# A nanobody against the strand surface of a DUF2653 protein

The nanobody covered a set of β-strands and adjoining loops on a DUF2653 domain-containing protein from Paenibacillus. This surface offered a hydrophobic patch, a cluster of glutamates, an exposed arginine and an acidic loop.

Target sequence: MRLSEQEIINAICMHLAERKQLQPTQIEVEMMWDEDYGFSAEVHSEGRSYIIIASTIKEAIARYMLTQHNVEVISEQIHLQLNEEIVADIIYN

Starting nanobody: QVQLAETGGGLVQPGGARTLSCAASESITRFLILGWYRQAPGKPRELVAEITMSGRINYGDSLKGRFTISRDNAANTVNLQMNNLAPEDTALYYCNATRIDGGEVVDYWGQGTQVTVSS

A model of the two together, with the target as the first chain:
């Protein structure tokens, strides 16, 4: 199963909104990839910006998979990839 | 090790203007967030302004309109233009840079430059 960049962004918005008691529409996310530091996301919320790293992105994806697809996944099953856009591949055994 | 060096501090008259500059020991394009913070004696450090890799700018409360952050990739500096300065702007101003290093979010800080607004 593959999540598009927009689906990953939605997962992050939903995850952070729940933790911060905000609406998902109050959170803006830009996915990033860098050769040296890998996958990350810039998050803008409440007039501030900060960076989340791949482990936090995967945590958001795991929650999204449970709530939207009723599937439990662990971090090792989630693979961020850079294609024409950033995607997440979910690998089932 | 990343080093940040602030310049441009000093004594300034009320209503005056001043530009602070921060030079980094490596390319500023390597940082995901660049910013200025300030700390007055006995007060917590507070955000003045920040600029992200995508170009999003955030200002501290009530500083919008008087202060402007910019980055100059060619000069390798992040700059803070301060206008209409008042005594409450007296503080030690710190440059900050944020990136990922070794899989962790890391902040780097300069030593600070003092801005003093006289009466």
């Amino acid at each position: 199963m593959r999540l598009s960049e927009q689906e990953i962004i939605n997962a992050i918005c939903m995850h952070l909104a729940e933790r911060k008691q905000l609406q998902p529409t109050q959170i803006e996310v830009e996915m990033m990839w860098d050769e040296d530091y890998g996958f990350s996301a810039e998050v803008h919320s409440e007039g501030r910006s900060y960076i989340i790293i791949a482990s936090t992105i995967k945590e958001a994806i795991a929650r999204y998979m449970l709530t939207q697809h009723n599937v439990e996944v662990i971090s090792e099953q989630i693979h961020l990839q850079l294609n024409e856009e950033i995607v997440a591949d979910i690998i089932y055994n | 090790q990343v080093q940040l060096a602030e310049t441009g501090g000093g004594l300034v008259q009320p209503g005056g203007a001043r530009t602070l500059s921060c030079a980094a020991s490596e390319s500023i394009t390597r940082f995901l967030i660049l910013g200025w913070y300030r700390q007055a004696p006995g007060k917590p450090r507070e955000l003045v302004a920040e600029i992200t890799m995508s170009g999003r700018i955030n200002y501290g409360d009530s500083l919008k309109g008087r202060f402007t952050i910019s980055r100059d990739n060619a000069a390798n500096t992040v700059n803070l233009q301060m206008n209409n300065l008042a005594p409450e702007d007296t503080a030690l101003y710190y440059c900050n840079a944020t990136r990922i290093d070794g899989g962790e979010v890391v902040d780097y800080w300069g030593q600070g430059t003092q801005v003093t607004v006289s009466s």

Residues are numbered sequentially along each chain, not by an antibody scheme. All structures were computed, and each substitution's effect was inferred from the predicted interface rather than measured.

## The CDR loops across the strands

The first variant combined Thr52→Ser in CDR2 with Ile100→Gly in CDR3. Thr52 had rested against and hydrogen-bonded to target Glu42, while Ile100 had lain on the hydrophobic patch of target Tyr37, Ile51 and Ile53. Carrying both substitutions, the binder was predicted to interact far more weakly than the starting design. No reliable pose emerged. Stripping nonpolar cover from the patch was a plausible cause, but the two changes were not separated.

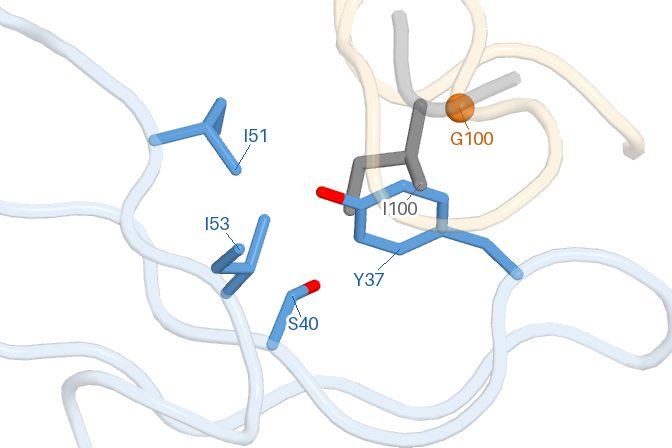
Ile100→Gly is shown with the old side chain in gray, the new residue in orange, and target Tyr37, Ser40, Ile51 and Ile53 in blue. Dashes in these pictures mark polar contacts in a single prediction; some don't hold up in repeat predictions, and the text doesn't count them.

Ser54→Gly removed a CDR2 hydroxyl that had hydrogen-bonded to target Glu42. This variant was expected to bind much more weakly than the current lead, still the starting design, and could not be placed with confidence. The position probably needed a polar side chain able to reach the target's glutamates.

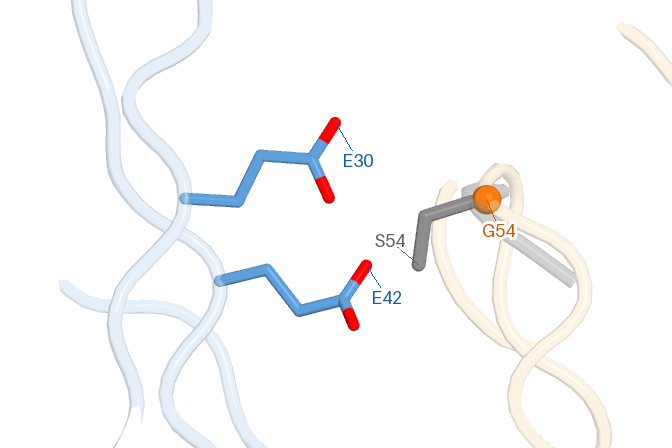
Ser54→Gly is overlaid on the earlier pose, beside target Glu30 and Glu42.

In CDR1, Arg30→Gly replaced a residue that had leaned on target Asp36 and formed a salt bridge with it. The predicted binding outlook was strongly negative relative to the current lead, and the pose was uncertain. Losing a long, positive side chain near the acidic loop may have mattered, as may glycine's greater backbone freedom.

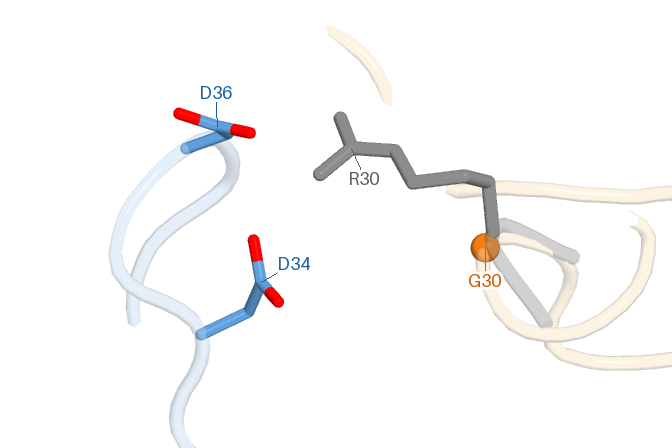
Arg30→Gly is overlaid on the earlier pose, near target Asp34 and Asp36.

Ile33→Tyr changed a CDR1 residue that had lain along target Ser49, Tyr50 and Ile51. With this substitution made in the current lead, modelled binding went down sharply. No dependable arrangement was found, perhaps because the long, rigid tyrosine did not fit where isoleucine had sat against the strand.

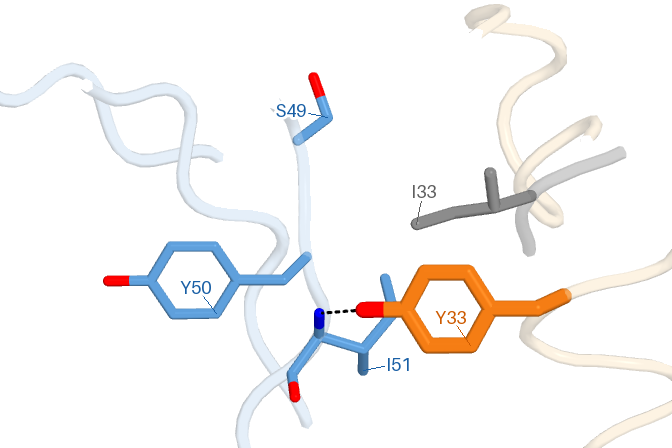
Ile33→Tyr is shown with target Ser49, Tyr50 and Ile51.

Next door, Leu32→Asn exchanged a side chain that had touched target Met32, Tyr37 and Ile51. For this variant, predicted binding got far worse than the current lead's, with no trustworthy pose. Asparagine is close to leucine in size, so the likely problem was a polar amide among largely nonpolar neighbours.

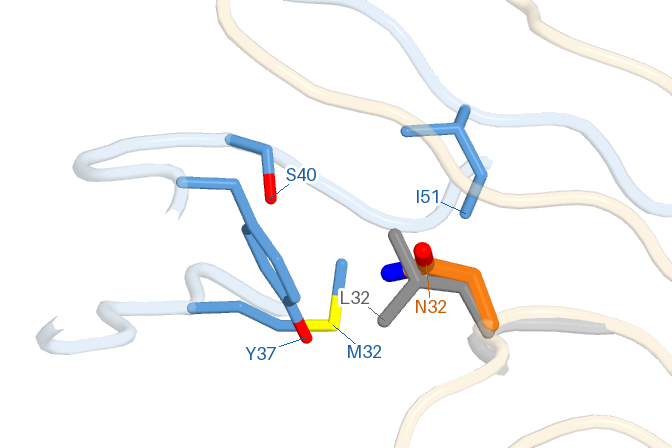
Leu32→Asn is overlaid on the earlier pose, among target Met32, Tyr37, Ser40 and Ile51.

## The hydrophobic patch and its acidic neighbours

Gly102→Ala and Val105→Glu came together in CDR3. Gly102 had made no consistent target contact, whereas Val105 had rested on target Ile51. Here the pair raised predicted binding, and the variant became the current lead.

Ala102 likewise had no lasting contact, and Glu105 only grazed target Ile51 and Ile53. Elsewhere, binder Glu50 settled against target Arg48, while binder Ile33 lost touch with target Ser49. These contacts did not clearly explain the gain. Alanine might have stiffened the loop, but it was not tested alone.

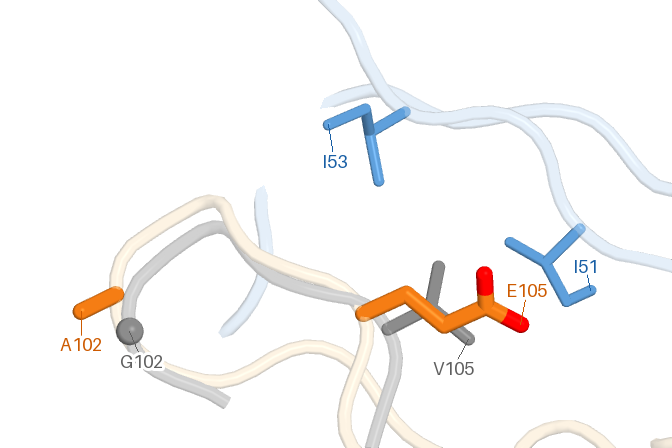
Val105→Glu and Gly102→Ala are shown with target Ile51 and Ile53.

Arg30→Trp was paired with Ile100→Val, altering both the salt-bridge partner of target Asp36 and the residue covering target Tyr37, Ile51 and Ile53. Carrying these, the binder formed a far weaker modelled interaction than the current lead and had no reliable pose. The lost charge, the bulky indole or the shorter reach of valine could each have contributed.

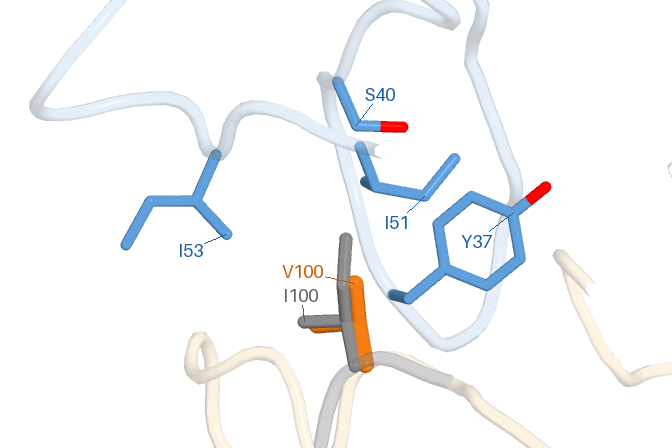
Ile100→Val is overlaid on the earlier pose, against target Tyr37, Ser40, Ile51 and Ile53.

Ser54→Arg replaced the CDR2 serine, which in the current lead had hydrogen-bonded to target Glu30 and Glu42. The variant was expected to bind more strongly and was carried forward. Arg54 lay against target Glu30, Met32 and Glu42 and formed a salt bridge with Glu30. Its positive tip probably suited the acidic cluster, while its long stem added contact surface.

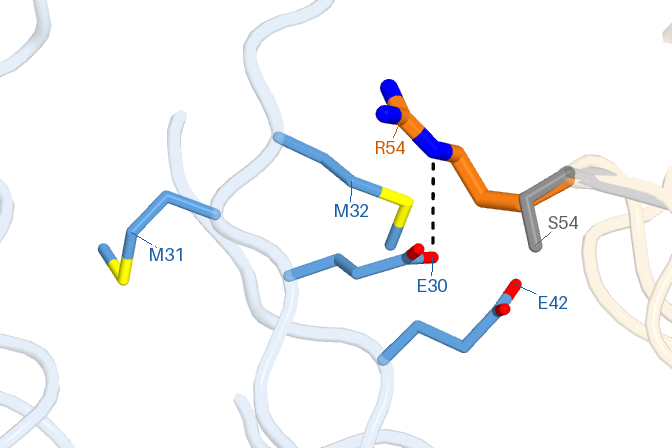
Ser54→Arg is shown with target Glu30, Met31, Met32 and Glu42.

Glu105→Val restored the original CDR3 residue where glutamate had merely brushed target Ile51 and Ile53. The predicted binding outlook was positive, and this became the current lead, retaining Arg54 and Ala102. Val105 again sat on target Ile51, presumably a better partner for a nonpolar side chain than for a carboxylate. This hinted that the earlier paired gain had come from Ala102, although Arg54 had since changed the background.

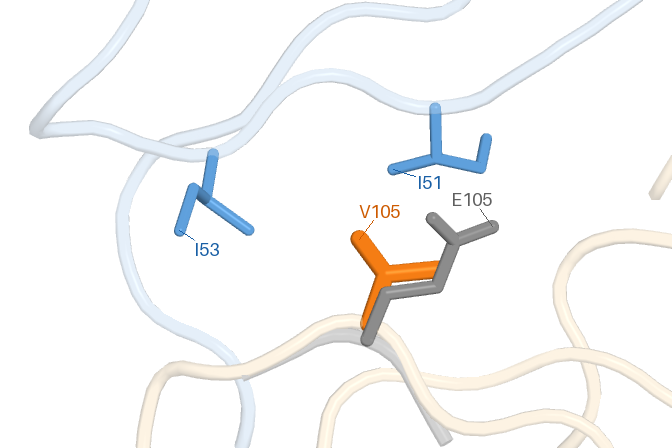
Glu105→Val is shown beside target Ile51 and Ile53.

## The charge pairs of CDR2

Glu50→Asp shortened a binder side chain that had lain against target Arg48, formed a salt bridge with it, and hydrogen-bonded to the backbone of target Ser49. When this change was made in the current lead, computed binding fell steeply. Asp50 held no consistent contact, and the binder's framework Tyr37 also lost its hydrogen bond to target Arg48. The charge was unchanged, so the missing methylene probably left the carboxylate short of its partners.

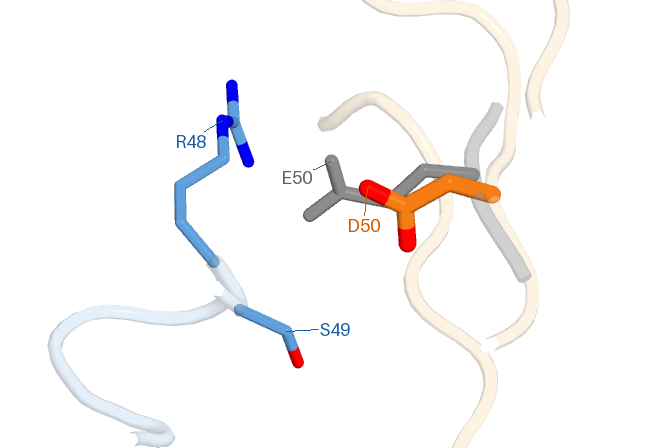
Glu50→Asp is shown with target Arg48 and Ser49.

Arg56→His changed a binder residue that had formed a salt bridge with target Glu28 and rested on target His44. In this case, predicted binding got much worse than the current lead's. His56 hydrogen-bonded to His44, but the salt bridge was gone, as was the packing of binder Glu50 against target Arg48 and binder Asn58 against target Gly47. Histidine, shorter and mostly neutral, apparently could not stand in for arginine.

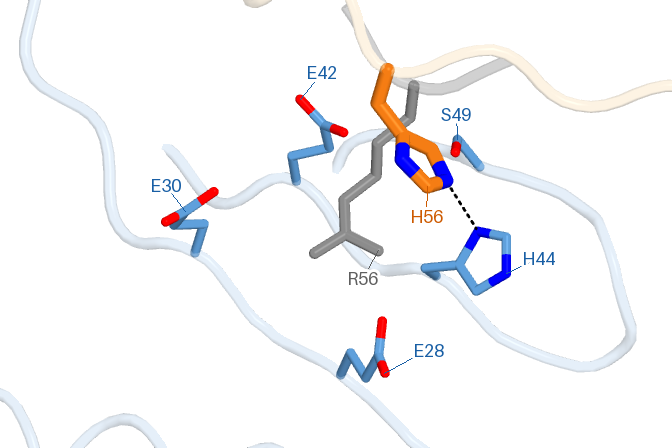
Arg56→His is shown among target Glu28, Glu30, Glu42, His44 and Ser49.

## Around target Tyr37 and Ile51

In CDR3, Arg99→Tyr replaced a residue that had leaned on target Tyr37 in the current lead. Here the substitution greatly lowered predicted binding and left the pose unresolved. The contacts offered little explanation, though a rigid ring may have been unable to follow the path of the flexible arginine.

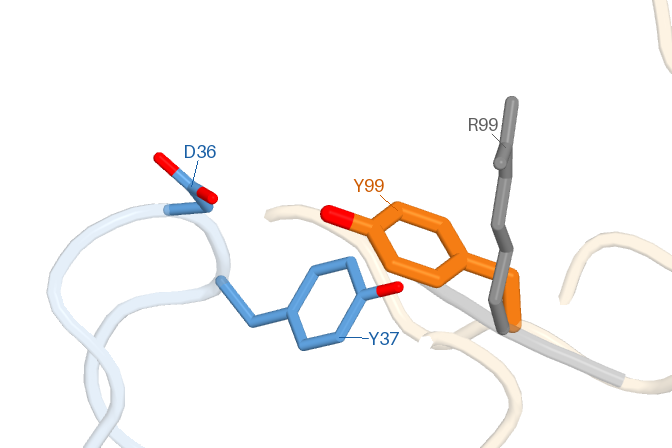
Arg99→Tyr is overlaid on the earlier pose, near target Asp36 and Tyr37.

Leu32→Trp and Ile33→Arg were made together in CDR1. Leu32 had touched target Tyr37 and Ile51, and Ile33 had lain along target Ser49, Tyr50 and Ile51. Carrying the pair, the binder was predicted to interact far more weakly than the current lead.

Trp32 contacted target Glu42, Ser49, Tyr50 and Ile51, with a hydrogen bond to Glu42 and a backbone hydrogen bond to target Tyr37, which binder Met53 now also touched. Arg33 hydrogen-bonded to the backbone of target Ser49 but sat close to the positive target Arg48. Repulsion or crowding may have outweighed the new contacts, though neither substitution could be blamed alone.

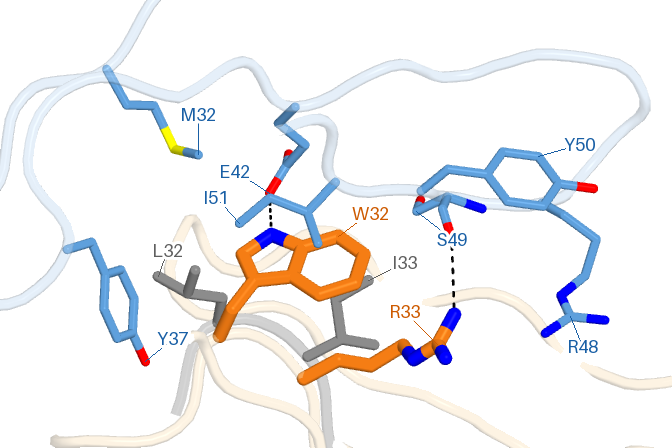
Leu32→Trp and Ile33→Arg are shown with target Met32, Tyr37, Glu42, Arg48, Ser49, Tyr50 and Ile51.

Ile100→Phe and Val105→Pro altered CDR3, where Ile100 had covered target Tyr37, Ile51 and Ile53, and Val105 had met Ile51. This variant was expected to bind much more weakly than the current lead. Both positions kept their partners, with Phe100 also reaching target Ser40 and Pro105 reaching target Ile53, while binder Glu50 stopped packing against target Arg48. The contacts hardly accounted for so large a drop. The larger ring or proline's constrained backbone may have disturbed the fit.

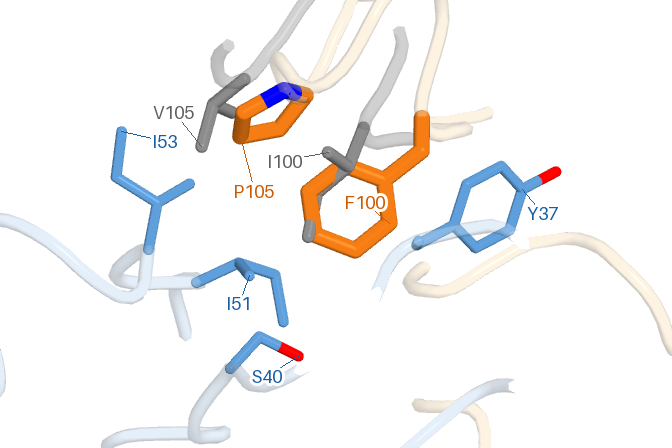
Ile100→Phe and Val105→Pro are shown against target Tyr37, Ser40, Ile51 and Ile53.

## The glutamate cluster and the acidic loop

Arg54→Thr replaced the CDR2 arginine that had lain against target Glu30 and Glu42, forming a salt bridge with Glu30. The computed binding outlook was strongly negative compared with the current lead, and no dependable pose emerged. Threonine lacked arginine's reach and charge, and its branched shape may have kept its hydroxyl from bonding as serine's had.

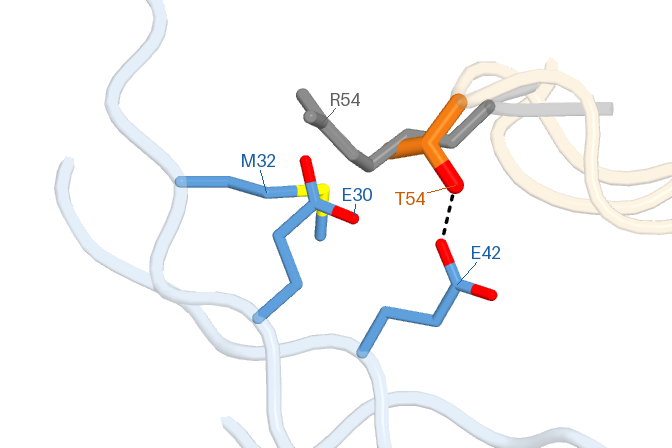
Arg54→Thr is shown with target Glu30, Met32 and Glu42.

Arg30→Lys exchanged the CDR1 residue that had made a salt bridge with target Asp36 and a backbone hydrogen bond to target Tyr37. With this substitution, predicted binding stayed about where it was, and the current lead was kept. Lys30 had no persistent target contact, so that particular salt bridge seemed dispensable. Given the glycine and tryptophan variants, a flexible, positive side chain may have been what mattered.

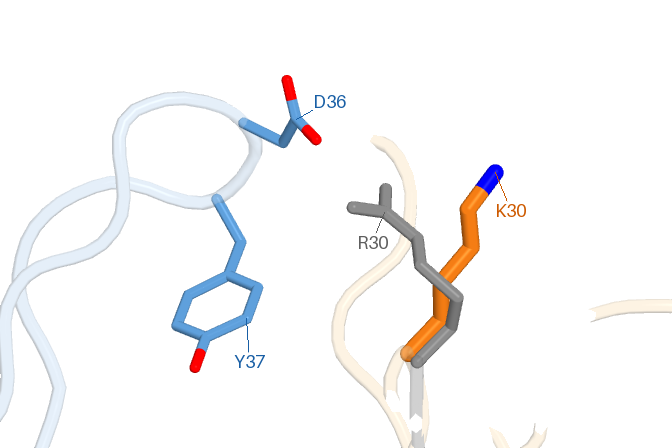
Arg30→Lys is shown near target Asp36 and Tyr37.

## The whole interface

The best design carried Ser54→Arg and Gly102→Ala. Its interface was modelled with confidence, and it was predicted to bind far better than the starting nanobody.

Final sequence: QVQLAETGGGLVQPGGARTLSCAASESITRFLILGWYRQAPGKPRELVAEITMRGRINYGDSLKGRFTISRDNAANTVNLQMNNLAPEDTALYYCNATRIDAGEVVDYWGQGTQVTVSS

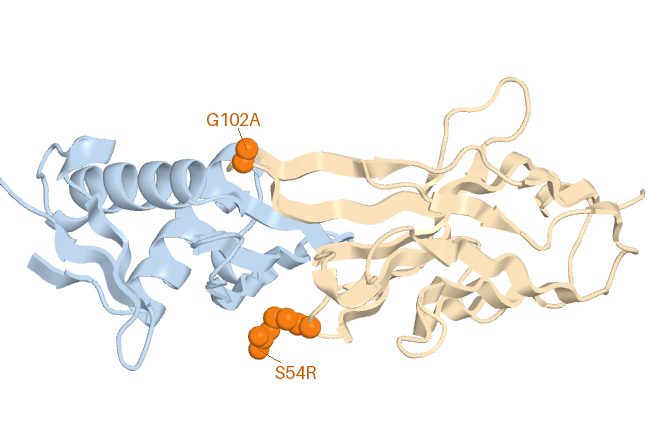
The final complex is shown with the target in pale blue, the binder in pale orange, and the Ser54→Arg and Gly102→Ala side chains as orange spheres.

The predictions favored medium-sized aliphatic side chains over the target's hydrophobic patch and adjoining strand, supplied by binder Leu32, Ile33, Ile100 and Val105, although position 100 was only varied in pairs. Beside these, they favored complementary charges with enough reach: binder Glu50 for target Arg48, binder Arg54 for target Glu30, and binder Arg56 for target Glu28. Near the target's acidic loop, they accepted arginine or lysine at binder position 30 and preferred arginine to tyrosine at 99. Alanine at 102 may have helped indirectly.

They disfavored shortening or neutralizing the charged CDR2 residues, placing glycine at contact positions, and putting polar or bulky aromatic side chains on the hydrophobic patch. On this surface, matching length, shape and charge appeared to count for more than adding contacts.